Antibody variants against the divalent-cation tolerance protein CutA

The target was the divalent-cation tolerance protein CutA from Sphingomonadales. Its site combined strands bearing aromatic and acidic side chains with neighbouring loops and helices. The binder was an antibody Fv, with heavy chain (HC) and light chain (LC) each numbered sequentially. All structures and binding effects here were inferred by computation, and none was measured.

Target sequence: MSHDGPISVYIMCSALGEAQEIARALVEERLAACCNILGQAKSIYRWEGAVETGAEFPVVAKTMGHNFDALAARVKALHGFSVPAITAWPIVETTPEYGAWIEENCRAVS

Starting design: VH: QVQLVQSGAEVKKPGASVKVSCKGSGYTFTRSIMHWVRQAPGQRLEWIGEIDPKDGDTKYNQKFKGRVTLTVDISASTAYMELSSLRSEDTAVYYCARIPHHMFAPRALDIWGQGTLVTVSS VL: DVVMTQSPLSLPVTPGEPASISCRSSQSMNRFKEKSLFNWYLQKPGQSPQLLIYGVTNRFSGVPDRFSGSGSGTDFTLKISRVEAEDVGVYYCMQLVQIPHTFGQGTKVEIK

Predicted complex (target, then binder):
Amino acid sequence: MSHDGPISVYIMCSALGEAQEIARALVEERLAACCNILGQAKSIYRWEGAVETGAEFPVVAKTMGHNFDALAARVKALHGFSVPAITAWPIVETTPEYGAWIEENCRAVS
Amino acid sequence: QVQLVQSGAEVKKPGASVKVSCKGSGYTFTRSIMHWVRQAPGQRLEWIGEIDPKDGDTKYNQKFKGRVTLTVDISASTAYMELSSLRSEDTAVYYCARIPHHMFAPRALDIWGQGTLVTVSS
Amino acid sequence: DVVMTQSPLSLPVTPGEPASISCRSSQSMNRFKEKSLFNWYLQKPGQSPQLLIYGVTNRFSGVPDRFSGSGSGTDFTLKISRVEAEDVGVYYCMQLVQIPHTFGQGTKVEIK
């Protein structure tokens, strides 16, 4: 399910320290060009018959679509949850300079 | 409510085998990894192994590899631990316990069975 | 194998006083995922173990706030701010980072 252009990848982390560790690794390893660590989100979800509330720290990574599988694998390796929430959205429009910067700053097609 | 209910106490002779069952209820059986842990009288907890009910994948403590077999029956929501070539040192309480495989659940043994005493004596 | 070493092994306490239990791991746990795989259990007399603290610092559901956990690297601590009679039992640290998963020796907390 790869996209031929830039994507934003939304990653839910359980703590700020987790978000920082994951974001740094993705950028250092060129799996993402950059990551934004967002403010705390309130999560509401169903678990084992009950609706529960939790706190999470979203990370938005910008990368090229061909990097999604490697990025997701790396996030799973670092993430504390067994099944981390990782979803991607295509970047349907961006400025030419910013689009080029994303492509230049993450892994090329291998 | 989430429960793990184990089979009853067993008395065995050296050289025999024992098969302990652990029935899960109140949760989706295939969304947790089943672990087995034992405790000899007055001793620490000792991890035996784990099984993923979804695909039957197992991991064992090397100390027990060759003598222990973990299996599941998904339709019965039941895990089994079979320990063979029993010795007196295998006298212990055997526990099943789960680790949820879910994005909001702790990576920890959050629900334990009541324990099954296995006594090995001649 | 990762060796988990608890101290003390026996901890007689006076009710209302604090208690502190240490656990040292033979391997360092610095990444968040590794710390998320370090847990504390309590086994009350005659009972199965019960989860107390997960991921070093998080109290499991129903665990009183007098229990707190801390640590990183090789050194982890469980503290009870004011011990109550119901807190007696054997406390175990556990790591899930490597197979075989291993427990500490246990720390027996009892009222003196």
């Amino acid at each position: 399910m790869s996209h031929d252009g830039p994507i934003s990848v939304y990653i839910m982390c359980s703590a700020l320290g987790e978000a920082q560790e994951i974001a740094r690794a993705l950028v250092e390893e060129r799996l993402a060009a950059c990551c934004n660590i967002l403010g705390q989100a309130k999560s509401i979800y169903r678990w084992e018959g009950a609706v529960e509330t939790g706190a999470e720290f979203p990370v938005v990574a910008k990368t090229m679509g061909h990097n999604f599988d490697a990025l997701a694998a790396r996030v799973k390796a670092l993430h504390g949850f067994s099944v981390p929430a990782i979803t991607a959205w295509p970047i349907v429009e961006t400025t030419p300079e910013y689009g080029a910067w994303i492509e230049e700053n993450c892994r090329a097609v291998s | 409510q989430v429960q793990l209910v184990q089979s009853g106490a067993e008395v065995k002779k050296p050289g025999a085998s024992v098969k302990v069952s652990c029935k899960g209820s109140g949760y989706t059986f295939t969304r947790s990894i089943m672990h087995w842990v034992r405790q000899a009288p007055g001793q620490r907890l000792e991890w035996i192994g784990e099984i993923d009910p979804k695909d039957g994948d197992t991991k064992y403590n090397q100390k027990f590899k060759g003598r222990v077999t973990l299996t599941v029956d998904i339709s019965a929501s039941t895990a089994y631990m079979e320990l063979s070539s029993l010795r007196s040192e295998d006298t212990a309480v055997y526990y099943c316990a789960r680790i949820p495989h879910h994005m909001f659940a702790p990576r920890a043994l959050d629900i334990w069975g009541q324990g099954t005493l296995v006594t090995v004596s001649s | 194998d990762v060796v988990m070493t608890q101290s003390p092994l026996s901890l007689p306490v006076t009710p209302g006083e604090p208690a502190s239990i240490s656990c040292r791991s033979s391997q360092s746990m610095n990444r968040f995922k590794e710390k998320s795989l370090f847990n504390w259990y309590l086994q009350k007399p005659g009972q199965s173990p019960q989860l107390l603290i997960y991921g070093v610092t998080n109290r499991f559901s129903g665990v009183p706030d007098r229990f707190s956990g801390s640590g990183s690297g090789t050194d982890f601590t469980l503290k009870i701010s004011r011990v109550e009679a119901e807190d007696v039992g054997v406390y175990y640290c556990m790591q899930l980072v490597q197979i075989p998963h291993t427990f500490g020796q246990g720390t027996k907390v009892e009222i003196k």

At the start, HC CDR3 lay against target Tyr45, Trp47, Glu48 and Glu56 and the loop from Gly80 to Val83. LC CDR1 met target Ala15, Glu18, Glu21 and the stretch from Lys76 to Gly80. Each step was made on, and compared with, the best design so far, called the reference.

Step 1 combined HC H101T with LC R31H and ranked lower than the starting design. HC His101 had rested against target Ser82, while LC Arg31 had formed a salt bridge with target Glu21 and touched Leu78, close to the like charge of Arg74. The variant could not be placed reliably on the target, and neither change could be blamed alone.

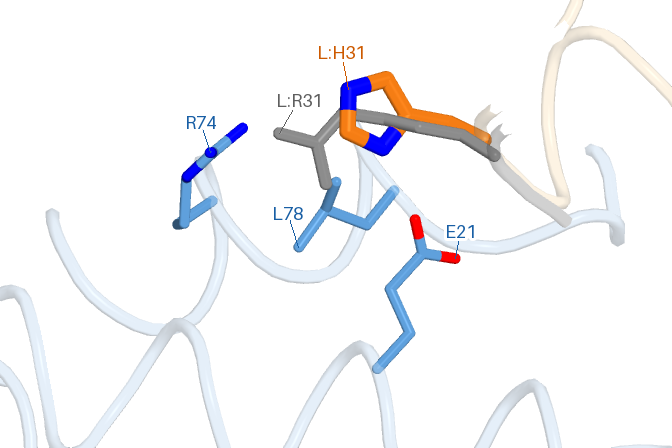
LC R31H near target Glu21, Arg74 and Leu78, with the old side chain gray, the new one orange and target residues blue. Throughout, dashed lines are the polar contacts of just the one model drawn; the text follows the consensus of the predictions, so the two can differ.

Step 2, HC A105R, ranked higher and became the reference. Alanine had touched only target Trp47. Arginine kept that contact and added a hydrogen bond to target Tyr45 and a salt bridge with Glu52. A long, positive side chain probably suited these strands because it could lie along an aromatic ring and still reach an acid.

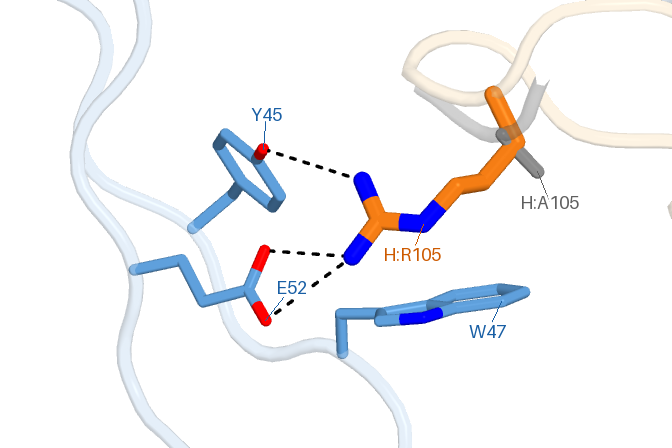
HC A105R with target Tyr45, Trp47 and Glu52.

In step 3, HC R98G was expected to give a weaker binder. Glycine gave up the salt bridge with target Glu48, and HC Tyr27, Pro100 and His101 lost their packing as well. New contacts from HC His102 and Met103 evidently did not compensate. The arginine may have helped position the loop besides pairing with the acid.

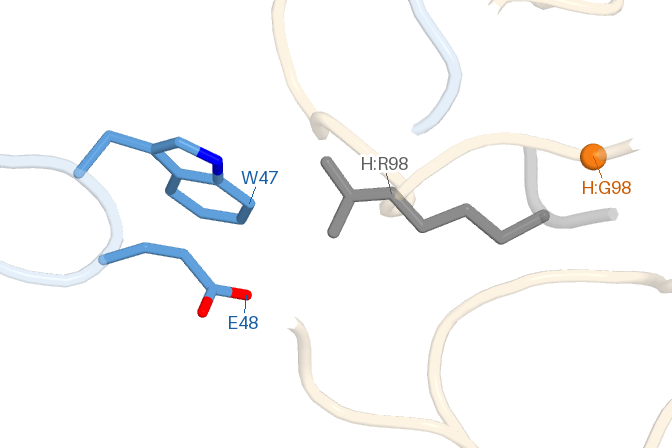
HC R98G beside target Trp47 and Glu48.

Step 4 introduced LC S36D, which ranked worse. Serine had only grazed target Gly80, and no dependable bound arrangement emerged for the aspartate variant. A negative charge might be unwelcome near target Glu18, but there were no contacts to confirm this.

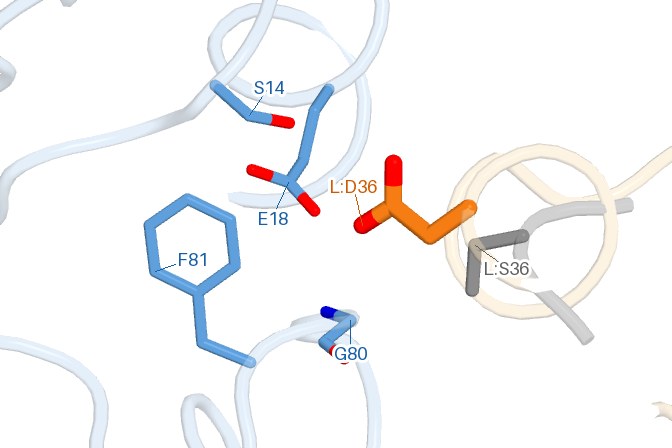
LC S36D with target Ser14, Glu18, Gly80 and Phe81.

Step 5 paired HC F104M with LC F32R, and the design ranked far lower. HC Phe104 had packed against target Tyr45 and Glu56. LC Phe32 had covered target Ala15 and Glu18, with a backbone hydrogen bond to Glu21. The variant's position on the target was uncertain. Removing a ring from each side of the site plausibly cost packing, though the effects could not be separated.

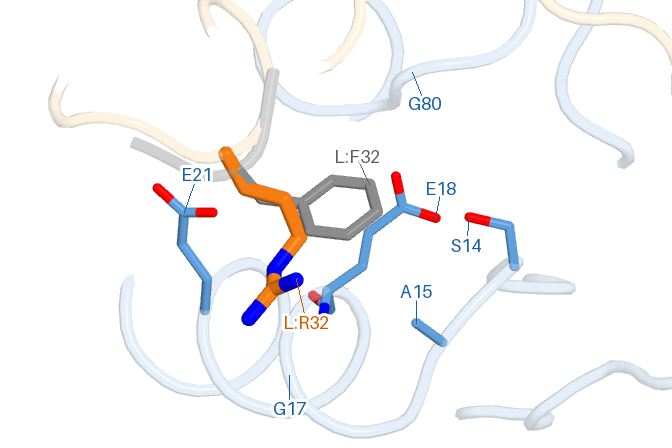
LC F32R among target Ala15, Glu18, Glu21 and Gly80.

With HC R107H, step 6 produced what was expected to be a stronger binder, and the change was carried forward. Arginine had hydrogen-bonded to target Ser82. Histidine did so too, while also packing against it and adding a backbone hydrogen bond. HC His102 gained packing on target Tyr45 and backbone-to-backbone bonds with Ser82 and Val83, although HC His101, HC Arg105 and LC Arg31 lost some packing. The shorter side chain seemingly let HC CDR3 settle closer to the target loop.

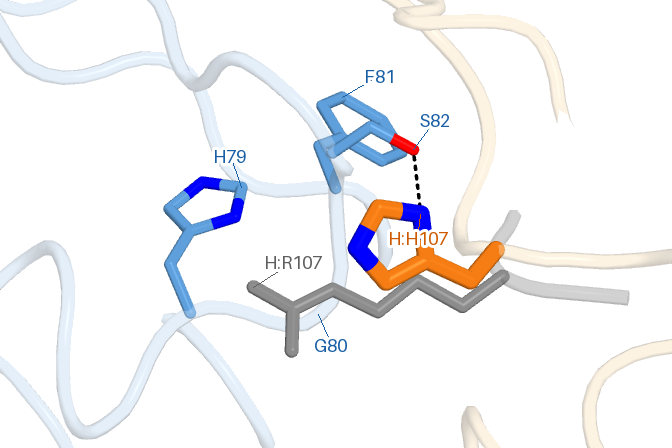
HC R107H against target His79, Gly80, Phe81 and Ser82.

Step 7, LC K33M, ranked far worse. Lysine had donated a hydrogen bond to the backbone of target Lys76 and lain along Leu78 and His79. Methionine only brushed this stretch, and HC His102 and Arg105 lost backbone bonds to target Ser82. Since methionine is similar in size, the missing amino group was the likely cause, as a positive donor suits the exposed carbonyls at the end of a helix.

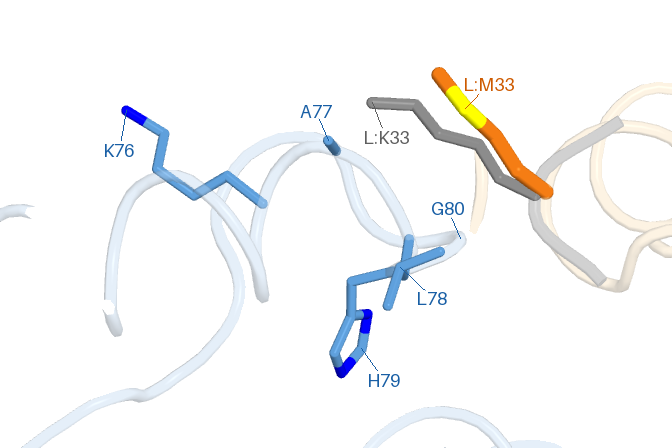
LC K33M beside the target stretch from Lys76 to Gly80.

HC R98Y, in step 8, was expected to make a much weaker binder. Tyrosine could not reproduce arginine's salt bridge with target Glu48, and the modelling found no trustworthy placement for the variant. Lost charge probably contributed, and a rigid ring may also have fitted poorly at the base of the loop.

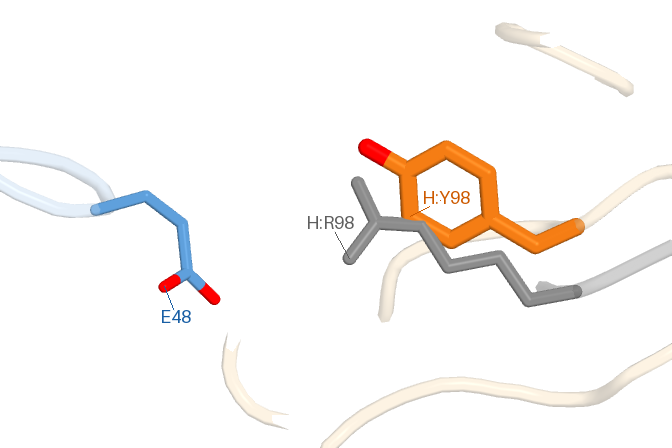
HC R98Y with target Glu48.

Step 9 made HC H101L and HC F104H together and ranked better, so both entered the reference. Leucine, like the histidine before it, only skimmed target Trp47, Ser82 and Val83. HC Phe104 had packed against target Ser43, Tyr45 and Glu56, whereas HC His104 stayed on Tyr45 and hydrogen-bonded to Glu56. HC Arg31 also came to rest on target Trp47. A polar ring is a reasonable match for a tyrosine beside an acid, but neither change was tested alone.

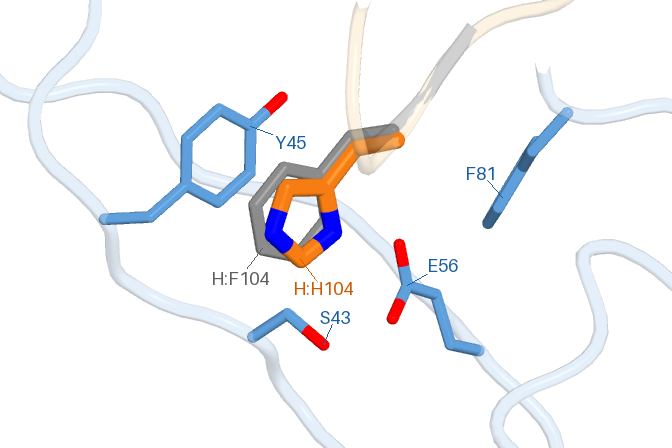
HC F104H among target Ser43, Tyr45, Glu56 and Phe81.

In step 10, HC R31Y with HC L101V ranked lower. Tyrosine did not maintain arginine's contact with target Trp47, and valine stayed as peripheral as leucine. A backbone hydrogen bond to target Ser82 was lost at HC His107, while another appeared at HC His102. These shifts did not show which change was responsible.

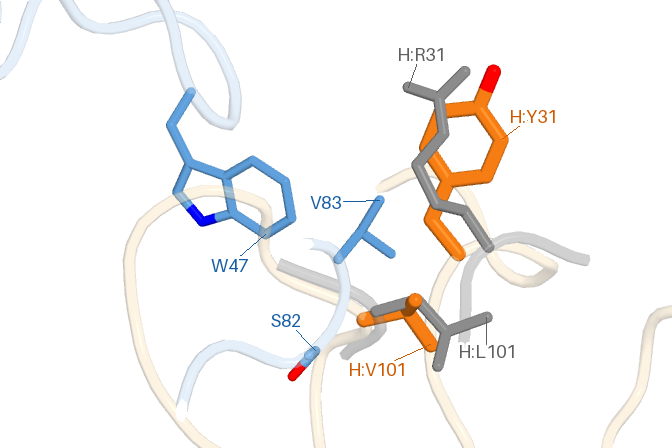
HC L101V and HC R31Y with target Trp47, Ser82 and Val83.

Step 11 tried LC S36R, and the result ranked worse. Where serine had scarcely reached target Gly80, arginine packed against it and hydrogen-bonded to Ser14. However, LC Phe32 exchanged target Ala15 for Gly17 and lost its backbone bond to Glu21. The larger residue apparently made its contacts at a neighbour's expense.

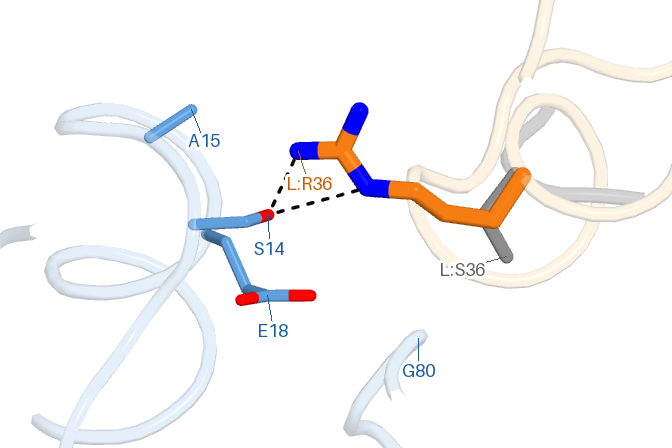
LC S36R near target Ser14, Ala15, Glu18 and Gly80.

Step 12, HC R31M, left the ranking about level, and the reference was retained. Arginine had leaned on target Trp47, while methionine made no lasting contact. That packing therefore seemed to matter little, and its loss alone was unlikely to explain step 10.

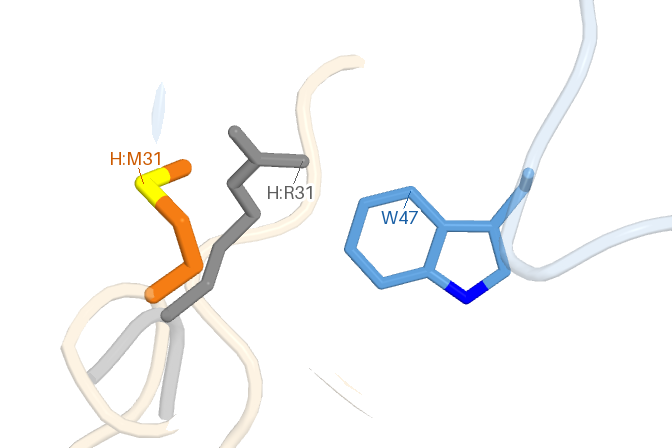
HC R31M beside target Trp47.

A weaker binder was expected from LC F32E in step 13. Glutamate kept the backbone bond to target Glu21 and packed against Gly17, Glu18 and Glu21, but lacked phenylalanine's contact with Ala15. It also brought a negative charge close to target Glu21. Repulsion and loss of the ring probably outweighed a new bond from LC Lys33 to the backbone of target Ala77.

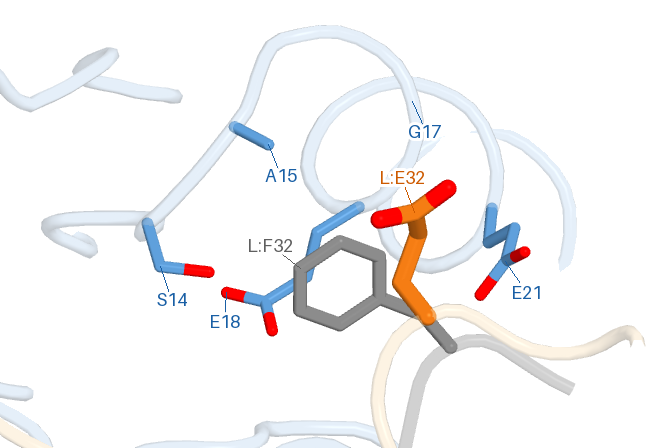
LC F32E with target Ala15, Gly17, Glu18 and Glu21.

Step 14 introduced HC L101E and ranked lower. Both side chains made only glancing contact with target Trp47, Ser82 and Val83, and the only loss was the seemingly dispensable packing of HC Arg31 on target Trp47. The contacts thus explained little, though an added acid may be unfavourable near an already acidic surface.

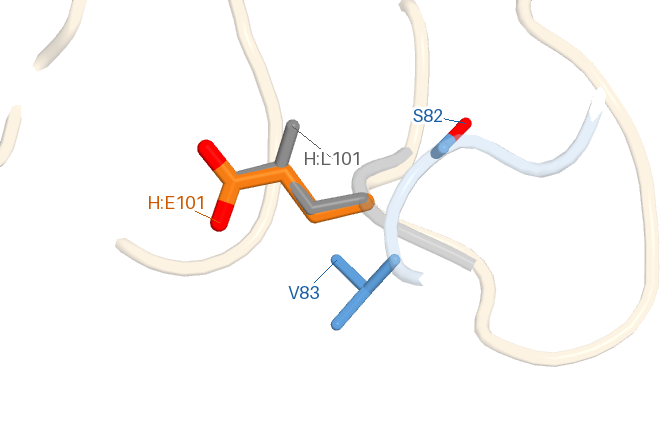
HC L101E near target Ser82 and Val83.

In step 15, HC H102W ranked far worse. Histidine had packed against target Tyr45 and Trp47 while its backbone paired with Ser82 and Val83. Tryptophan retained only the Trp47 contact. Hydrogen bonds from HC Pro100 to target Ser82 and from HC His104 to target Glu56 also disappeared, despite some new packing elsewhere. The bulkier ring probably pushed the loop out of alignment.

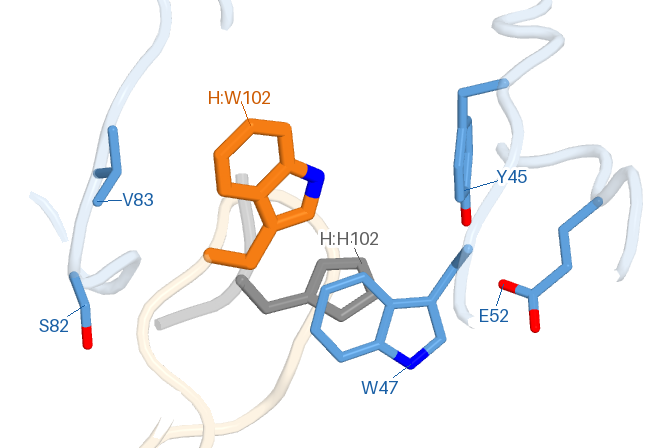
HC H102W among target Tyr45, Trp47, Glu52, Ser82 and Val83.

Step 16, HC R98K, was expected to yield a weaker binder. Lysine kept the positive charge but hardly reached target Glu48, so the salt bridge was lost, along with the packing of HC Arg31 on target Trp47. Charge alone appeared insufficient without arginine's longer reach and broad hydrogen-bonding tip.

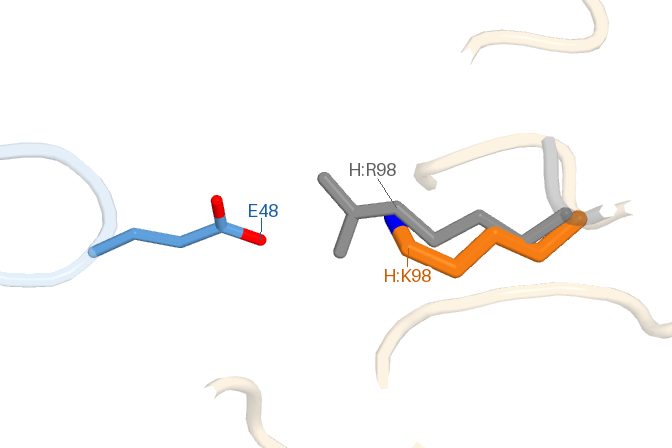
HC R98K beside target Glu48.

The best design overall was the reference set in step 9, carrying HC H101L, F104H, A105R and R107H on an unchanged LC. It ranked far higher than the start, and its interface was predicted with confidence.

Final design: VH: QVQLVQSGAEVKKPGASVKVSCKGSGYTFTRSIMHWVRQAPGQRLEWIGEIDPKDGDTKYNQKFKGRVTLTVDISASTAYMELSSLRSEDTAVYYCARIPLHMHRPHALDIWGQGTLVTVSS VL: DVVMTQSPLSLPVTPGEPASISCRSSQSMNRFKEKSLFNWYLQKPGQSPQLLIYGVTNRFSGVPDRFSGSGSGTDFTLKISRVEAEDVGVYYCMQLVQIPHTFGQGTKVEIK

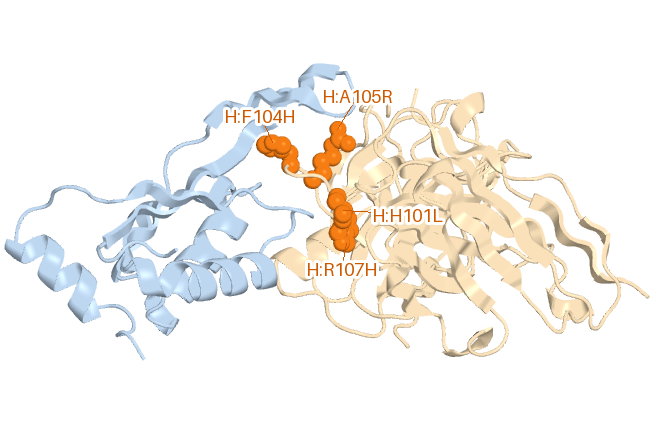
The whole final complex, with the target pale blue, the binder pale orange and side chains that differ from the start as orange spheres.

Taken together, the predictions favoured an HC CDR3 that answered the target's acids while fitting closely against Tyr45, Trp47 and the Ser82 loop. That meant arginine at HC 98 for target Glu48, arginine at HC 105 for target Glu52, and compact histidines at HC 102 and 107, where backbone hydrogen bonds tied the loops together. Histidine at HC 104, facing target Tyr45 and Glu56, was favoured jointly with leucine at HC 101. On the LC, the predictions preferred phenylalanine at 32 over target Ala15 and Glu18, lysine at 33 for the backbone of target Lys76, and a small, neutral serine at 36. HC 31 tolerated methionine.

The predictions argued against replacing HC Arg98, even with lysine, removing the amino group of LC Lys33, adding bulk at HC 102 or LC 36, and placing acids at HC 101, LC 32 or LC 36.